Researcher: The target is the putative von Hippel-Lindau protein from Ixodoidea, the ticks.

Target sequence: MSAGDVPPGLSGPSLVPSFVRFVNRTGRRVDVIWLDYNGTRVKYKSLEPAQVFDVDTFVNHPWIFRDSLTHDRLVVRHREVFLPPEPGRAGPGGERTRRIVPITLPVYSLKENCFQEIRKRIAPPDAICKTEIPTALQQEFLQFLQQR

Starting binder: NDDDGDDLSDEEQIKLLKRVIKVAEKALKNLKSSDDYKKLLKKLQKIVADHPNSVVARMVKQFGQVPVKSLKMMKKQVKPKLIEFRNYLRALQ

Predicted complex (target, then binder):
């Protein structure tokens, strides 16, 4: 079993502490979300651009990041799932330094970029049915709007 | 604050979290038996009972789902959960 090659969808045992500072390096309002022991999303905080959030977490605890308004996925170092690092863990009772974790925009696909632009301009969303866009792409756009 | 549309304001959640944290901190210091651990879980469940759909109530429900066989293991379950409660309090403040 190659479990180490698959990003975890839930938190594992809380064994090795990790101390991070999330920094919103996007122009969007960002939800910082923990994936709990059952894989349930727990929103801890929404960050305005340049805001920070310090968290005491664990190595096997995944975090994800979403645009608060649109739910567009965001990334840390080009990955959607952030796994807190082992290096830099605090020693027993000693000083701790926080690992800076910048949240950034991914390189969205052309289709994703187009759907994000269409989303900005069409209200209500079902008005897309009145466009000349092919029906199959209209359905993909409506599915895009449902993504979390 | 960024309200989820639930029944609790941030101020109400902060008060709830401070109660949960205080109880868990006291229990961590005084935990001597499996009965103490069971009492902790019941006390936390009582504190969040009026708000069963809150994030804090969900965090409490997850507590104690891992089997514990010794006092050492019981303390190892309480401490990470206390850290989670403190993180959420920090997020609301």
């Amino acid at each position: 079993m190659s479990a180490g090659d698959v990003p975890p969808g839930l938190s594992g045992p809380s064994l090795v502490p990790s101390f991070v500072r999330f920094v919103n390096r996007t122009g969007r309002r960002v939800d910082v979300i923990w994936l709990d022991y059952n894989g349930t999303r727990v929103k801890y905080k929404s960050l305005e651009p340049a805001q920070v959030f310090d968290v005491d977490t664990f190595v096997n605890h995944p975090w994800i990041f979403r645009d608060s308004l649109t739910h567009d996925r965001l990334v840390v170092r080009h990955r959607e799932v952030f796994l807190p690092p082992e290096p830099g863990r605090a020693g027993p009772g000693g000083e701790r330094t926080r690992r800076i974790v910048p949240i950034t925009l991914p390189v969205y696909s052309l289709k994703e970029n187009c759907f994000q632009e269409i989303r900005k301009r069409i209200a209500p969303p079902d008005a897309i049915c009145k466009t000349e866009i092919p029906t199959a792409l209209q359905q993909e756009f409506l599915q895009f709007l449902q993504q979390r | 604050n960024d309200d989820d549309g639930d029944d609790l304001s941030d101020e109400e959640q902060i008060k709830l979290l401070k109660r949960v944290i205080k109880v868990a901190e006291k229990a961590l210091k005084n935990l001597k038996s499996s009965d103490d651990y069971k009492k902790l879980l019941k006390k936390l469940q009582k504190i969040v009972a009026d708000h069963p759909n809150s994030v804090v109530a969900r965090m409490v429900k997850q507590f104690g789902q891992v089997p514990v066989k010794s006092l050492k293991m019981m303390k190892k379950q309480v401490k990470p959960k206390l850290i989670e409660f403190r993180n959420y309090l920090r997020a609301l403040q």

Structures and binding effects here are all computed, not measured, and may be mistaken.

Explain whether the mutant with histidine in place of Lys81 and arginine in place of Tyr88, both on the binder's helix 4, gains or loses affinity compared with the starting design.

Modeller: It loses affinity by a wide margin, according to the prediction, so the starting design remains the best design so far. There, the binder's Tyr88 packs against the target's Tyr44, while Lys81 only grazes Tyr37. The mutant has no reliable modelled placement. Losing an aromatic ring beside Tyr44 may contribute, but the two swaps come together and can't be separated.

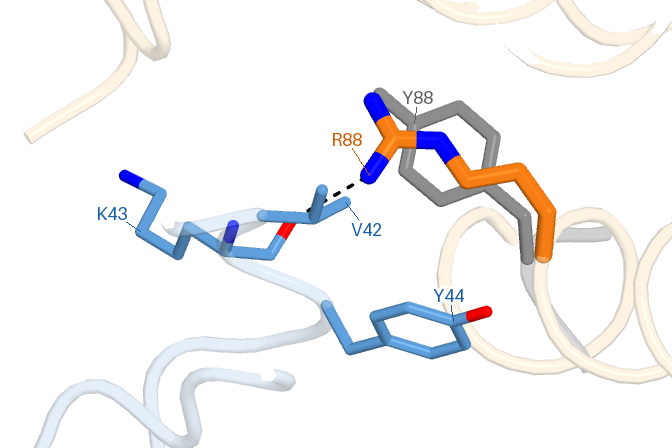
Arginine in place of the binder's Tyr88, near the target's Val42, Lys43 and Tyr44 (old side chain gray, new one orange, target residues blue). Here and below, any dashes link polar atoms that lie close in one sampled model; the text goes by what most predictions agree on, which may be fewer bonds.

Researcher: Does tyrosine in place of the binder's Arg90, near the end of helix 4, weaken or strengthen the grip on the target?

Modeller: Neither; the predicted grip is about the same, and the swap isn't carried forward. Arg90 forms a salt bridge with the target's Asp56 and hydrogen-bonds to the backbone of Asp54, though it also sits near the like-charged Arg98. Tyr90 makes no lasting contact. The contacts alone don't explain why losing so much costs so little.

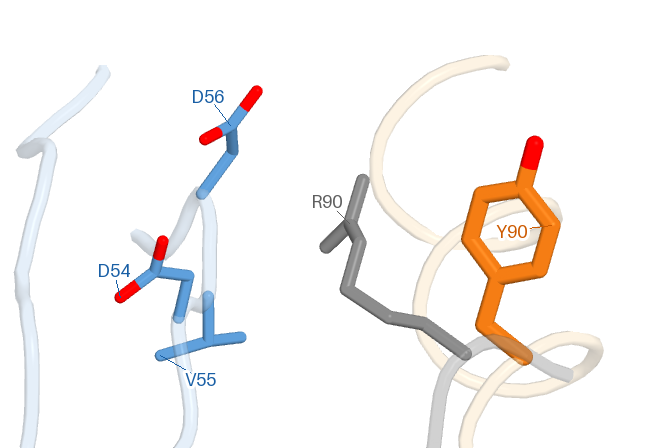
Tyrosine in place of the binder's Arg90, near the target's Asp54, Val55 and Asp56.

Researcher: If serine takes the place of the binder's Ala91, also on helix 4, does binding suffer?

Modeller: Yes, the prediction is that binding suffers badly, and the best design so far stands. Ala91 packs against the target's Tyr44 and Phe53, and its backbone hydrogen-bonds to Lys45. With serine, the model finds no dependable pose. The likely problem is a polar hydroxyl placed against two aromatic residues.

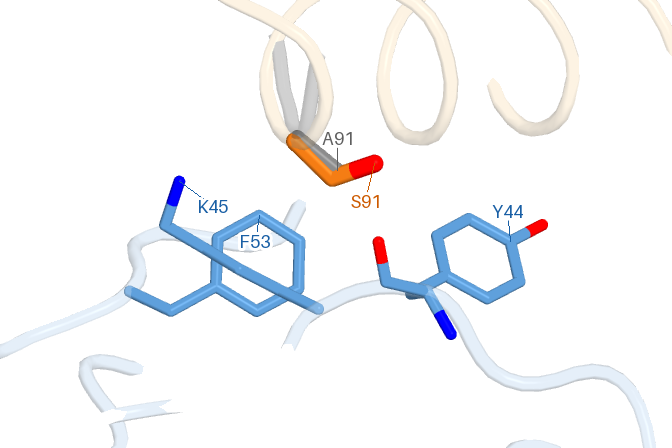
Serine in place of the binder's Ala91, laid onto the earlier design's pose, near the target's Tyr44, Lys45 and Phe53.

Researcher: What happens to binding with aspartate in place of the binder's Asn87, on the same helix?

Modeller: It likely goes down, and by a lot; Asn87 stays. That asparagine packs against the target's Tyr44, Val55 and Asp56, and its side chain hydrogen-bonds to the backbone of Asp56. The mutant's interface can't be modelled with confidence. Aspartate probably brings unwelcome negative charge close to the target's own Asp56.

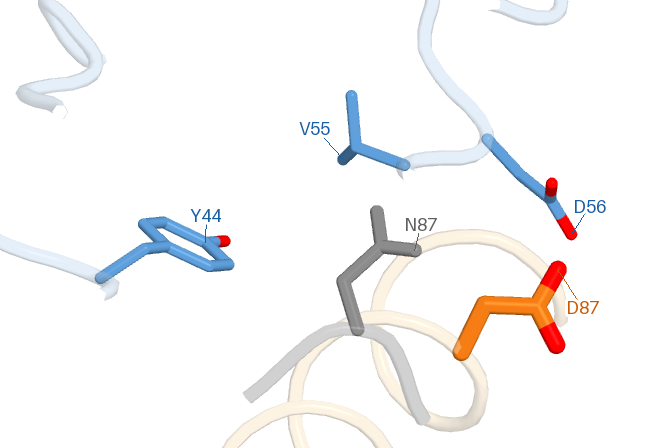
Aspartate in place of the binder's Asn87, laid onto the earlier design's pose, near the target's Tyr44, Val55 and Asp56.

Researcher: Next is a double mutant: aspartate in place of the binder's Val55 on helix 3, and serine in place of Pro80 on helix 4. Does it gain or lose affinity?

Modeller: It loses affinity in the prediction, plainly though not drastically, and neither swap is kept. The binder's Val55 lightly touches the target's Val42, and Pro80 packs against Ser14 and Phe58. Neither replacement has a trustworthy placement. A charge beside Val42 may hurt, but the share of each swap is unknown.

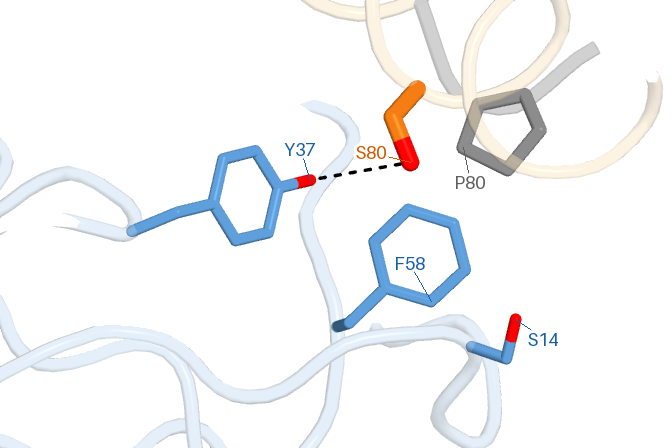
Serine in place of the binder's Pro80, near the target's Ser14, Tyr37 and Phe58.

Researcher: Back to the binder's Ala91. Does arginine there weaken or strengthen the grip?

Modeller: It weakens the predicted grip severely, so alanine remains. The small side chain that packs against the target's Tyr44 and Phe53 gives way to a long, charged one, and the model no longer yields a convincing interface. Size and charge both plausibly count against arginine here.

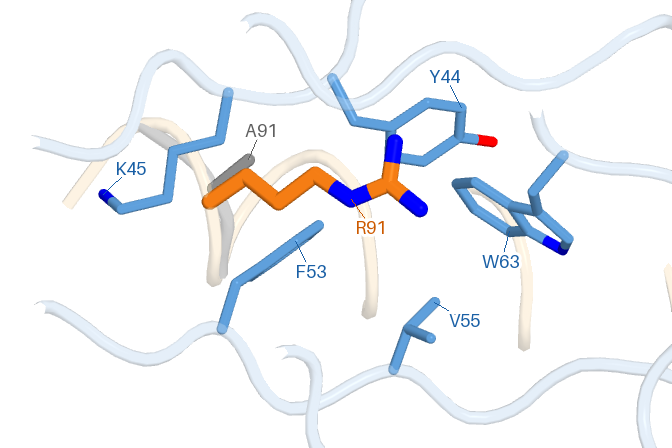
Arginine in place of the binder's Ala91, laid onto the earlier design's pose, near the target's Tyr44, Lys45, Phe53, Val55 and Trp63.

Researcher: If glutamate replaces the binder's Asp4, in a loop, and leucine replaces Arg90, would binding suffer?

Modeller: Yes, it would suffer greatly by the prediction, and the best design so far is unchanged. Asp4 has no steady contact with the target. Leucine cannot keep Arg90's salt bridge with Asp56, yet the tyrosine mutant also lost that bridge and held steady. The contacts therefore don't account for this drop, nor show which swap causes it.

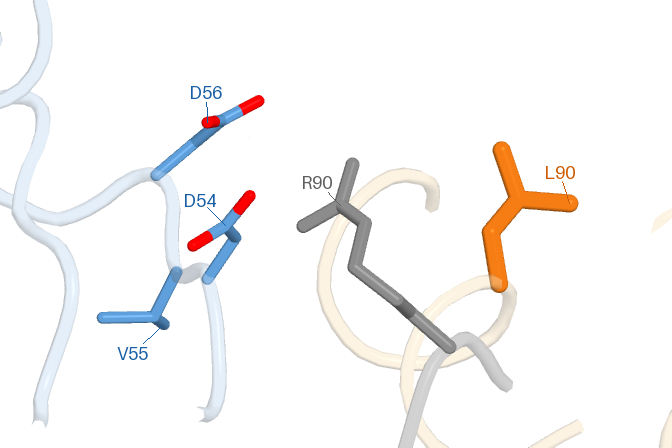
Leucine in place of the binder's Arg90, laid onto the earlier design's pose, near the target's Asp54, Val55 and Asp56.

Researcher: What happens to binding with methionine in place of Arg58 and histidine in place of Gln62, both on the binder's helix 3?

Modeller: It likely goes up, and by a lot. Both swaps are carried forward in a new best design so far. Arg58 merely brushes the target's Asp36 and Thr40, whereas Met58 packs against Trp34, Asp36 and Tyr37. Gln62 hydrogen-bonds to Asp36; His62 packs against Tyr37 instead. The gain plausibly comes from less polar contact with the target's aromatic residues, though the pair can't be split.

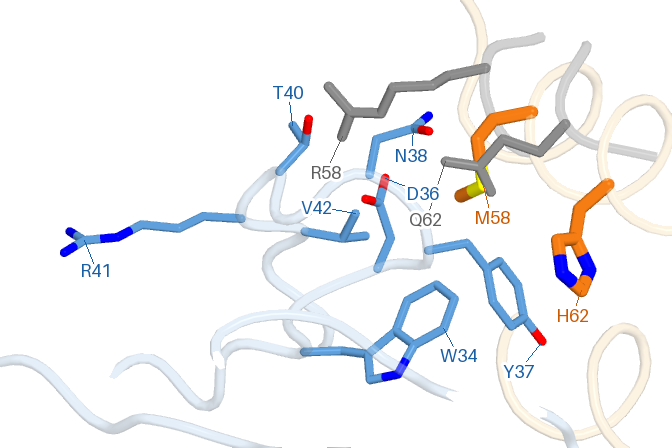
Methionine in place of the binder's Arg58 and histidine in place of Gln62, near the target's Trp34, Asp36, Tyr37, Asn38, Thr40, Arg41 and Val42.

Researcher: On that design, does the mutant with aspartate in place of Glu84 and glycine in place of Ala91, both on helix 4, gain or lose affinity?

Modeller: It loses affinity, the model suggests, by a clear but not extreme amount, and both swaps are dropped. Asp84 keeps the hydrogen bond to the target's Tyr37 and adds packing on Trp34. Gly91 keeps its backbone hydrogen bond to Lys45 but no longer packs against Tyr44 and Phe53. The binder's Met58 also leaves Trp34 and Tyr37. Glycine's missing side chain may matter, but the swaps aren't tested apart.

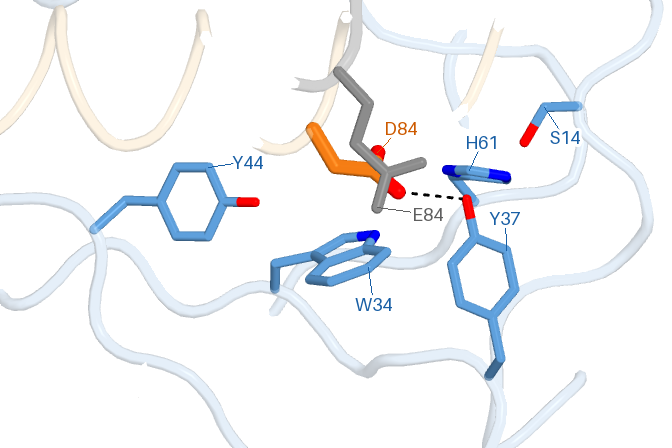
Aspartate in place of the binder's Glu84, near the target's Ser14, Trp34, Tyr37, Tyr44 and His61.

Researcher: Does putting alanine in place of Ile83 and glutamine in place of Asn87, again on the binder's helix 4, weaken or strengthen the grip?

Modeller: It weakens it sharply, in the prediction, and neither swap stays. Ile83 packs against the target's Asp56 and Phe58, while Asn87 hydrogen-bonds to the backbone of Asp56. The mutant has no credible pose. Glutamine keeps the amide but is longer, and alanine offers less bulk; either could be responsible.

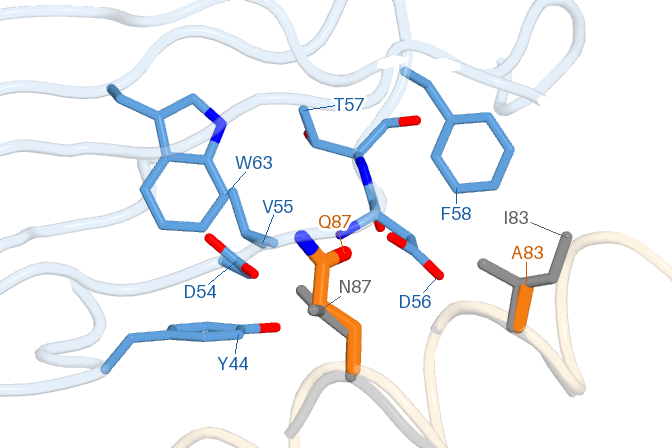
Glutamine in place of the binder's Asn87 and alanine in place of Ile83, laid onto the earlier design's pose, near the target's Tyr44, Asp54, Val55, Asp56, Thr57, Phe58 and Trp63.

Researcher: If leucine replaces His62 and serine replaces Ala91 on the binder, does binding suffer?

Modeller: Yes, heavily, the model predicts, so the best design so far keeps both residues. His62 packs against the target's Tyr37, and Ala91 against Tyr44 and Phe53; neither replacement is placed confidently. Serine at 91 did similar harm alone in the starting design, so it may be enough by itself. That leaves leucine's effect unclear.

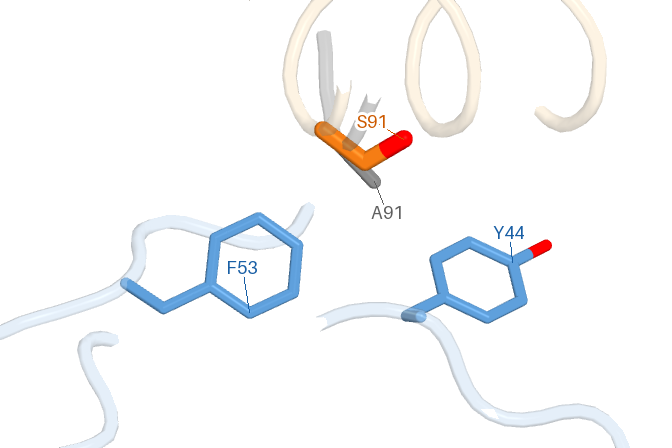
Serine in place of the binder's Ala91, near the target's Tyr44 and Phe53.

Researcher: What happens to binding with asparagine in place of the binder's Pro80, on helix 4?

Modeller: It likely goes up, by a plain margin, and the swap is carried forward. Pro80 packs against the target's Ser14 and Phe58. Asn80 still packs against Phe58, and its side chain hydrogen-bonds to the backbone of Ser14 and Leu15. Elsewhere, the binder's Met59 now packs against Trp34 and Ile83 against Pro17, while Ala91 loses its backbone hydrogen bond to Lys45. The new polar contacts probably help.

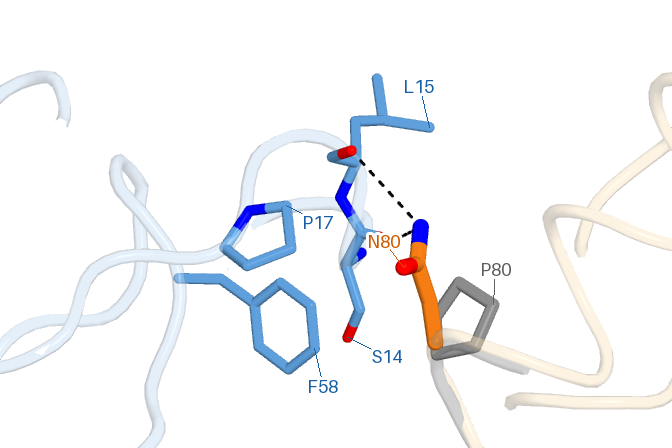
Asparagine in place of the binder's Pro80, near the target's Ser14, Leu15, Pro17 and Phe58.

Researcher: With that swap in place, does the mutant with arginine in place of Ile83 and methionine in place of Asn87 gain or lose affinity?

Modeller: It loses a great deal of affinity, by prediction, and the best design so far holds. Ile83 packs against the target's Pro17, Asp56 and Phe58; Asn87 packs against Val55 and Asp56 and hydrogen-bonds to the latter's backbone. The model can't settle the mutant's contacts. Methionine's side chain can't replace that hydrogen bond, but arginine may also do damage.

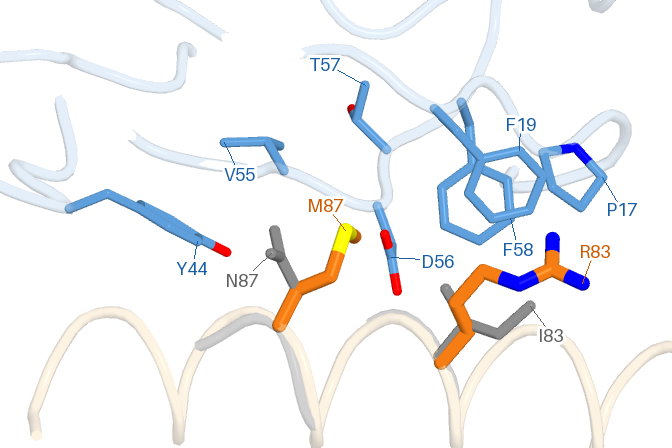
Methionine in place of the binder's Asn87 and arginine in place of Ile83, laid onto the earlier design's pose, near the target's Pro17, Phe19, Tyr44, Val55, Asp56, Thr57 and Phe58.

Researcher: Does leucine in place of both Met59, on the binder's helix 3, and Asn87 weaken or strengthen the grip?

Modeller: It weakens the predicted grip substantially, and both originals remain. Met59 packs against the target's Trp34, and Asn87 holds the backbone of Asp56. No firm pose emerges for the mutant. Leucine's nonpolar side chain can't make Asn87's hydrogen bond, a likely part of the loss, though the swap at Met59 may add to it.

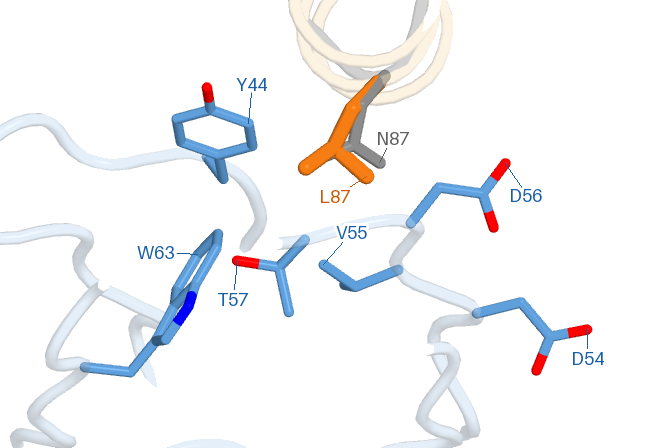
Leucine in place of the binder's Asn87, laid onto the earlier design's pose, near the target's Tyr44, Asp54, Val55, Asp56, Thr57 and Trp63.

Researcher: If histidine alone replaces the binder's Asn87, would binding suffer?

Modeller: Yes, it would suffer strongly according to the prediction, and asparagine stays. Histidine is polar too, yet the model gives it no secure place against the target's Val55 and Asp56. Its bulkier ring may not fit where the smaller asparagine does.

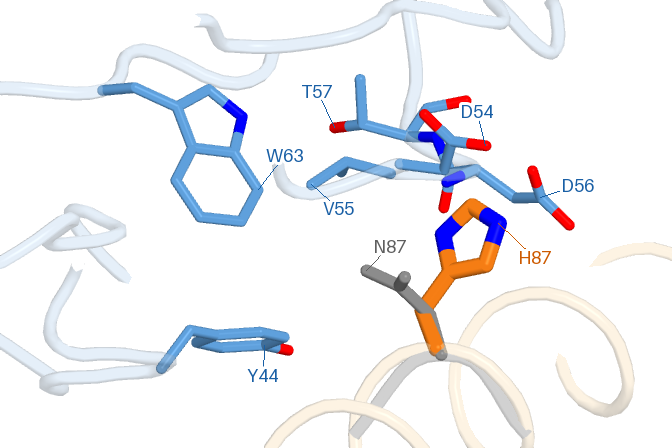
Histidine in place of the binder's Asn87, laid onto the earlier design's pose, near the target's Tyr44, Asp54, Val55, Asp56, Thr57 and Trp63.

Researcher: What happens to binding with isoleucine in place of Ala91 and tyrosine in place of Gln93, at the binder's C-terminal end?

Modeller: It likely goes down, and far down, so neither swap is kept. Ile91 still packs against the target's Tyr44 and Phe53, while Tyr93 loses Gln93's faint touch on Lys45. Nearby, the binder's Asn87 stops packing against Val55, and Arg90 loses its salt bridge with Asp56. Isoleucine's extra bulk may disturb these neighbours, but the swap at Gln93 clouds the picture.

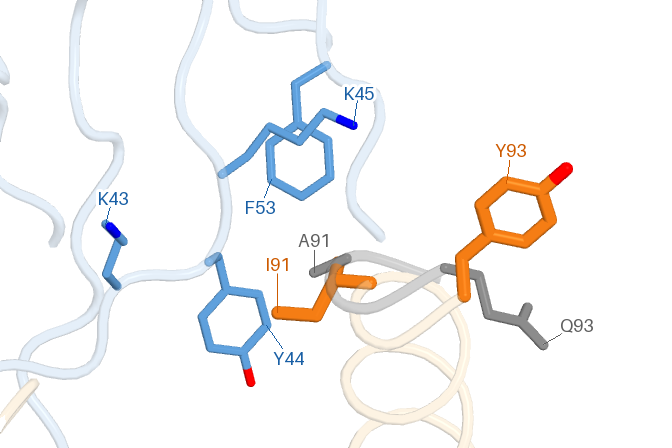
Isoleucine in place of the binder's Ala91 and tyrosine in place of Gln93, near the target's Lys43, Tyr44, Lys45 and Phe53.

Researcher: Does the mutant with isoleucine in place of His62 and methionine in place of Asn80 gain or lose affinity?

Modeller: It loses affinity, and the predicted loss is large; both swaps are rejected. His62 packs against the target's Tyr37, and Asn80 hydrogen-bonds to the backbone of Ser14 and Leu15. The mutant lacks a dependable pose. Methionine's side chain can't supply those hydrogen bonds, a probable cost, but isoleucine's share is unknown.

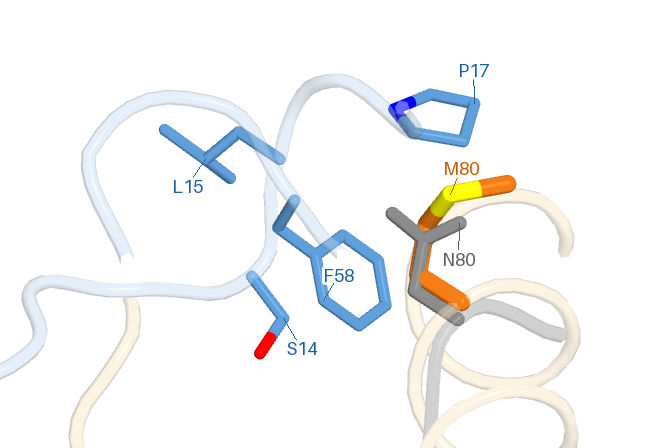
Methionine in place of the binder's Asn80, near the target's Ser14, Leu15, Pro17 and Phe58.

Researcher: Which design is the overall best, and what does this target want from a binder?

Modeller: The overall best is the starting design with methionine in place of Arg58, histidine in place of Gln62 and asparagine in place of Pro80. It is predicted to bind far better than the start.

Final binder: NDDDGDDLSDEEQIKLLKRVIKVAEKALKNLKSSDDYKKLLKKLQKIVADHPNSVVAMMVKHFGQVPVKSLKMMKKQVKNKLIEFRNYLRALQ

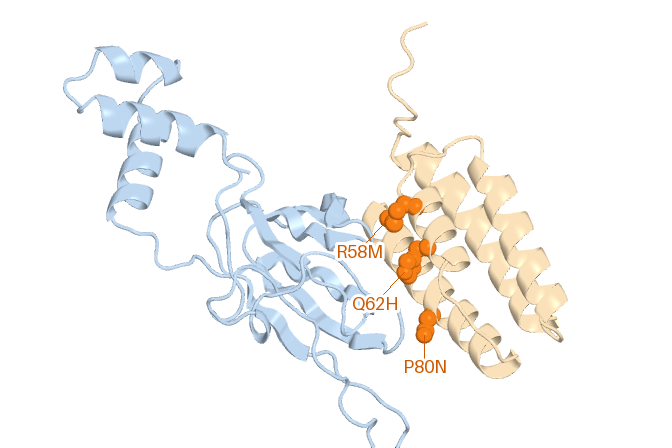
The whole final complex, with the target pale blue, the binder pale orange and the side chains that differ from the start shown as orange spheres.

Modeller: The predictions favor two binder helices with different jobs. On helix 3, they favor Met58 and His62 against the target's Trp34 and Tyr37, though those two swaps are only tested together.

On helix 4, position 80 favors asparagine, which reaches the backbone of the target's Ser14 and Leu15. Position 87 is the strictest: it favors asparagine, and aspartate or histidine alone is predicted to be very costly. Glutamine, methionine and leucine also fail there, but always alongside another swap. Position 91 favors alanine, small and nonpolar, against the target's Tyr44 and Phe53. Serine or arginine alone is best avoided, while glycine and isoleucine look poor only in combinations.

Keeping Ile83 against Pro17 and Phe58, and Tyr88 against Val42 and Tyr44, is sensible, but neither is tested alone. Arg90 is less clear: tyrosine is tolerated despite the lost salt bridge, while leucine appears only in a poor double mutant.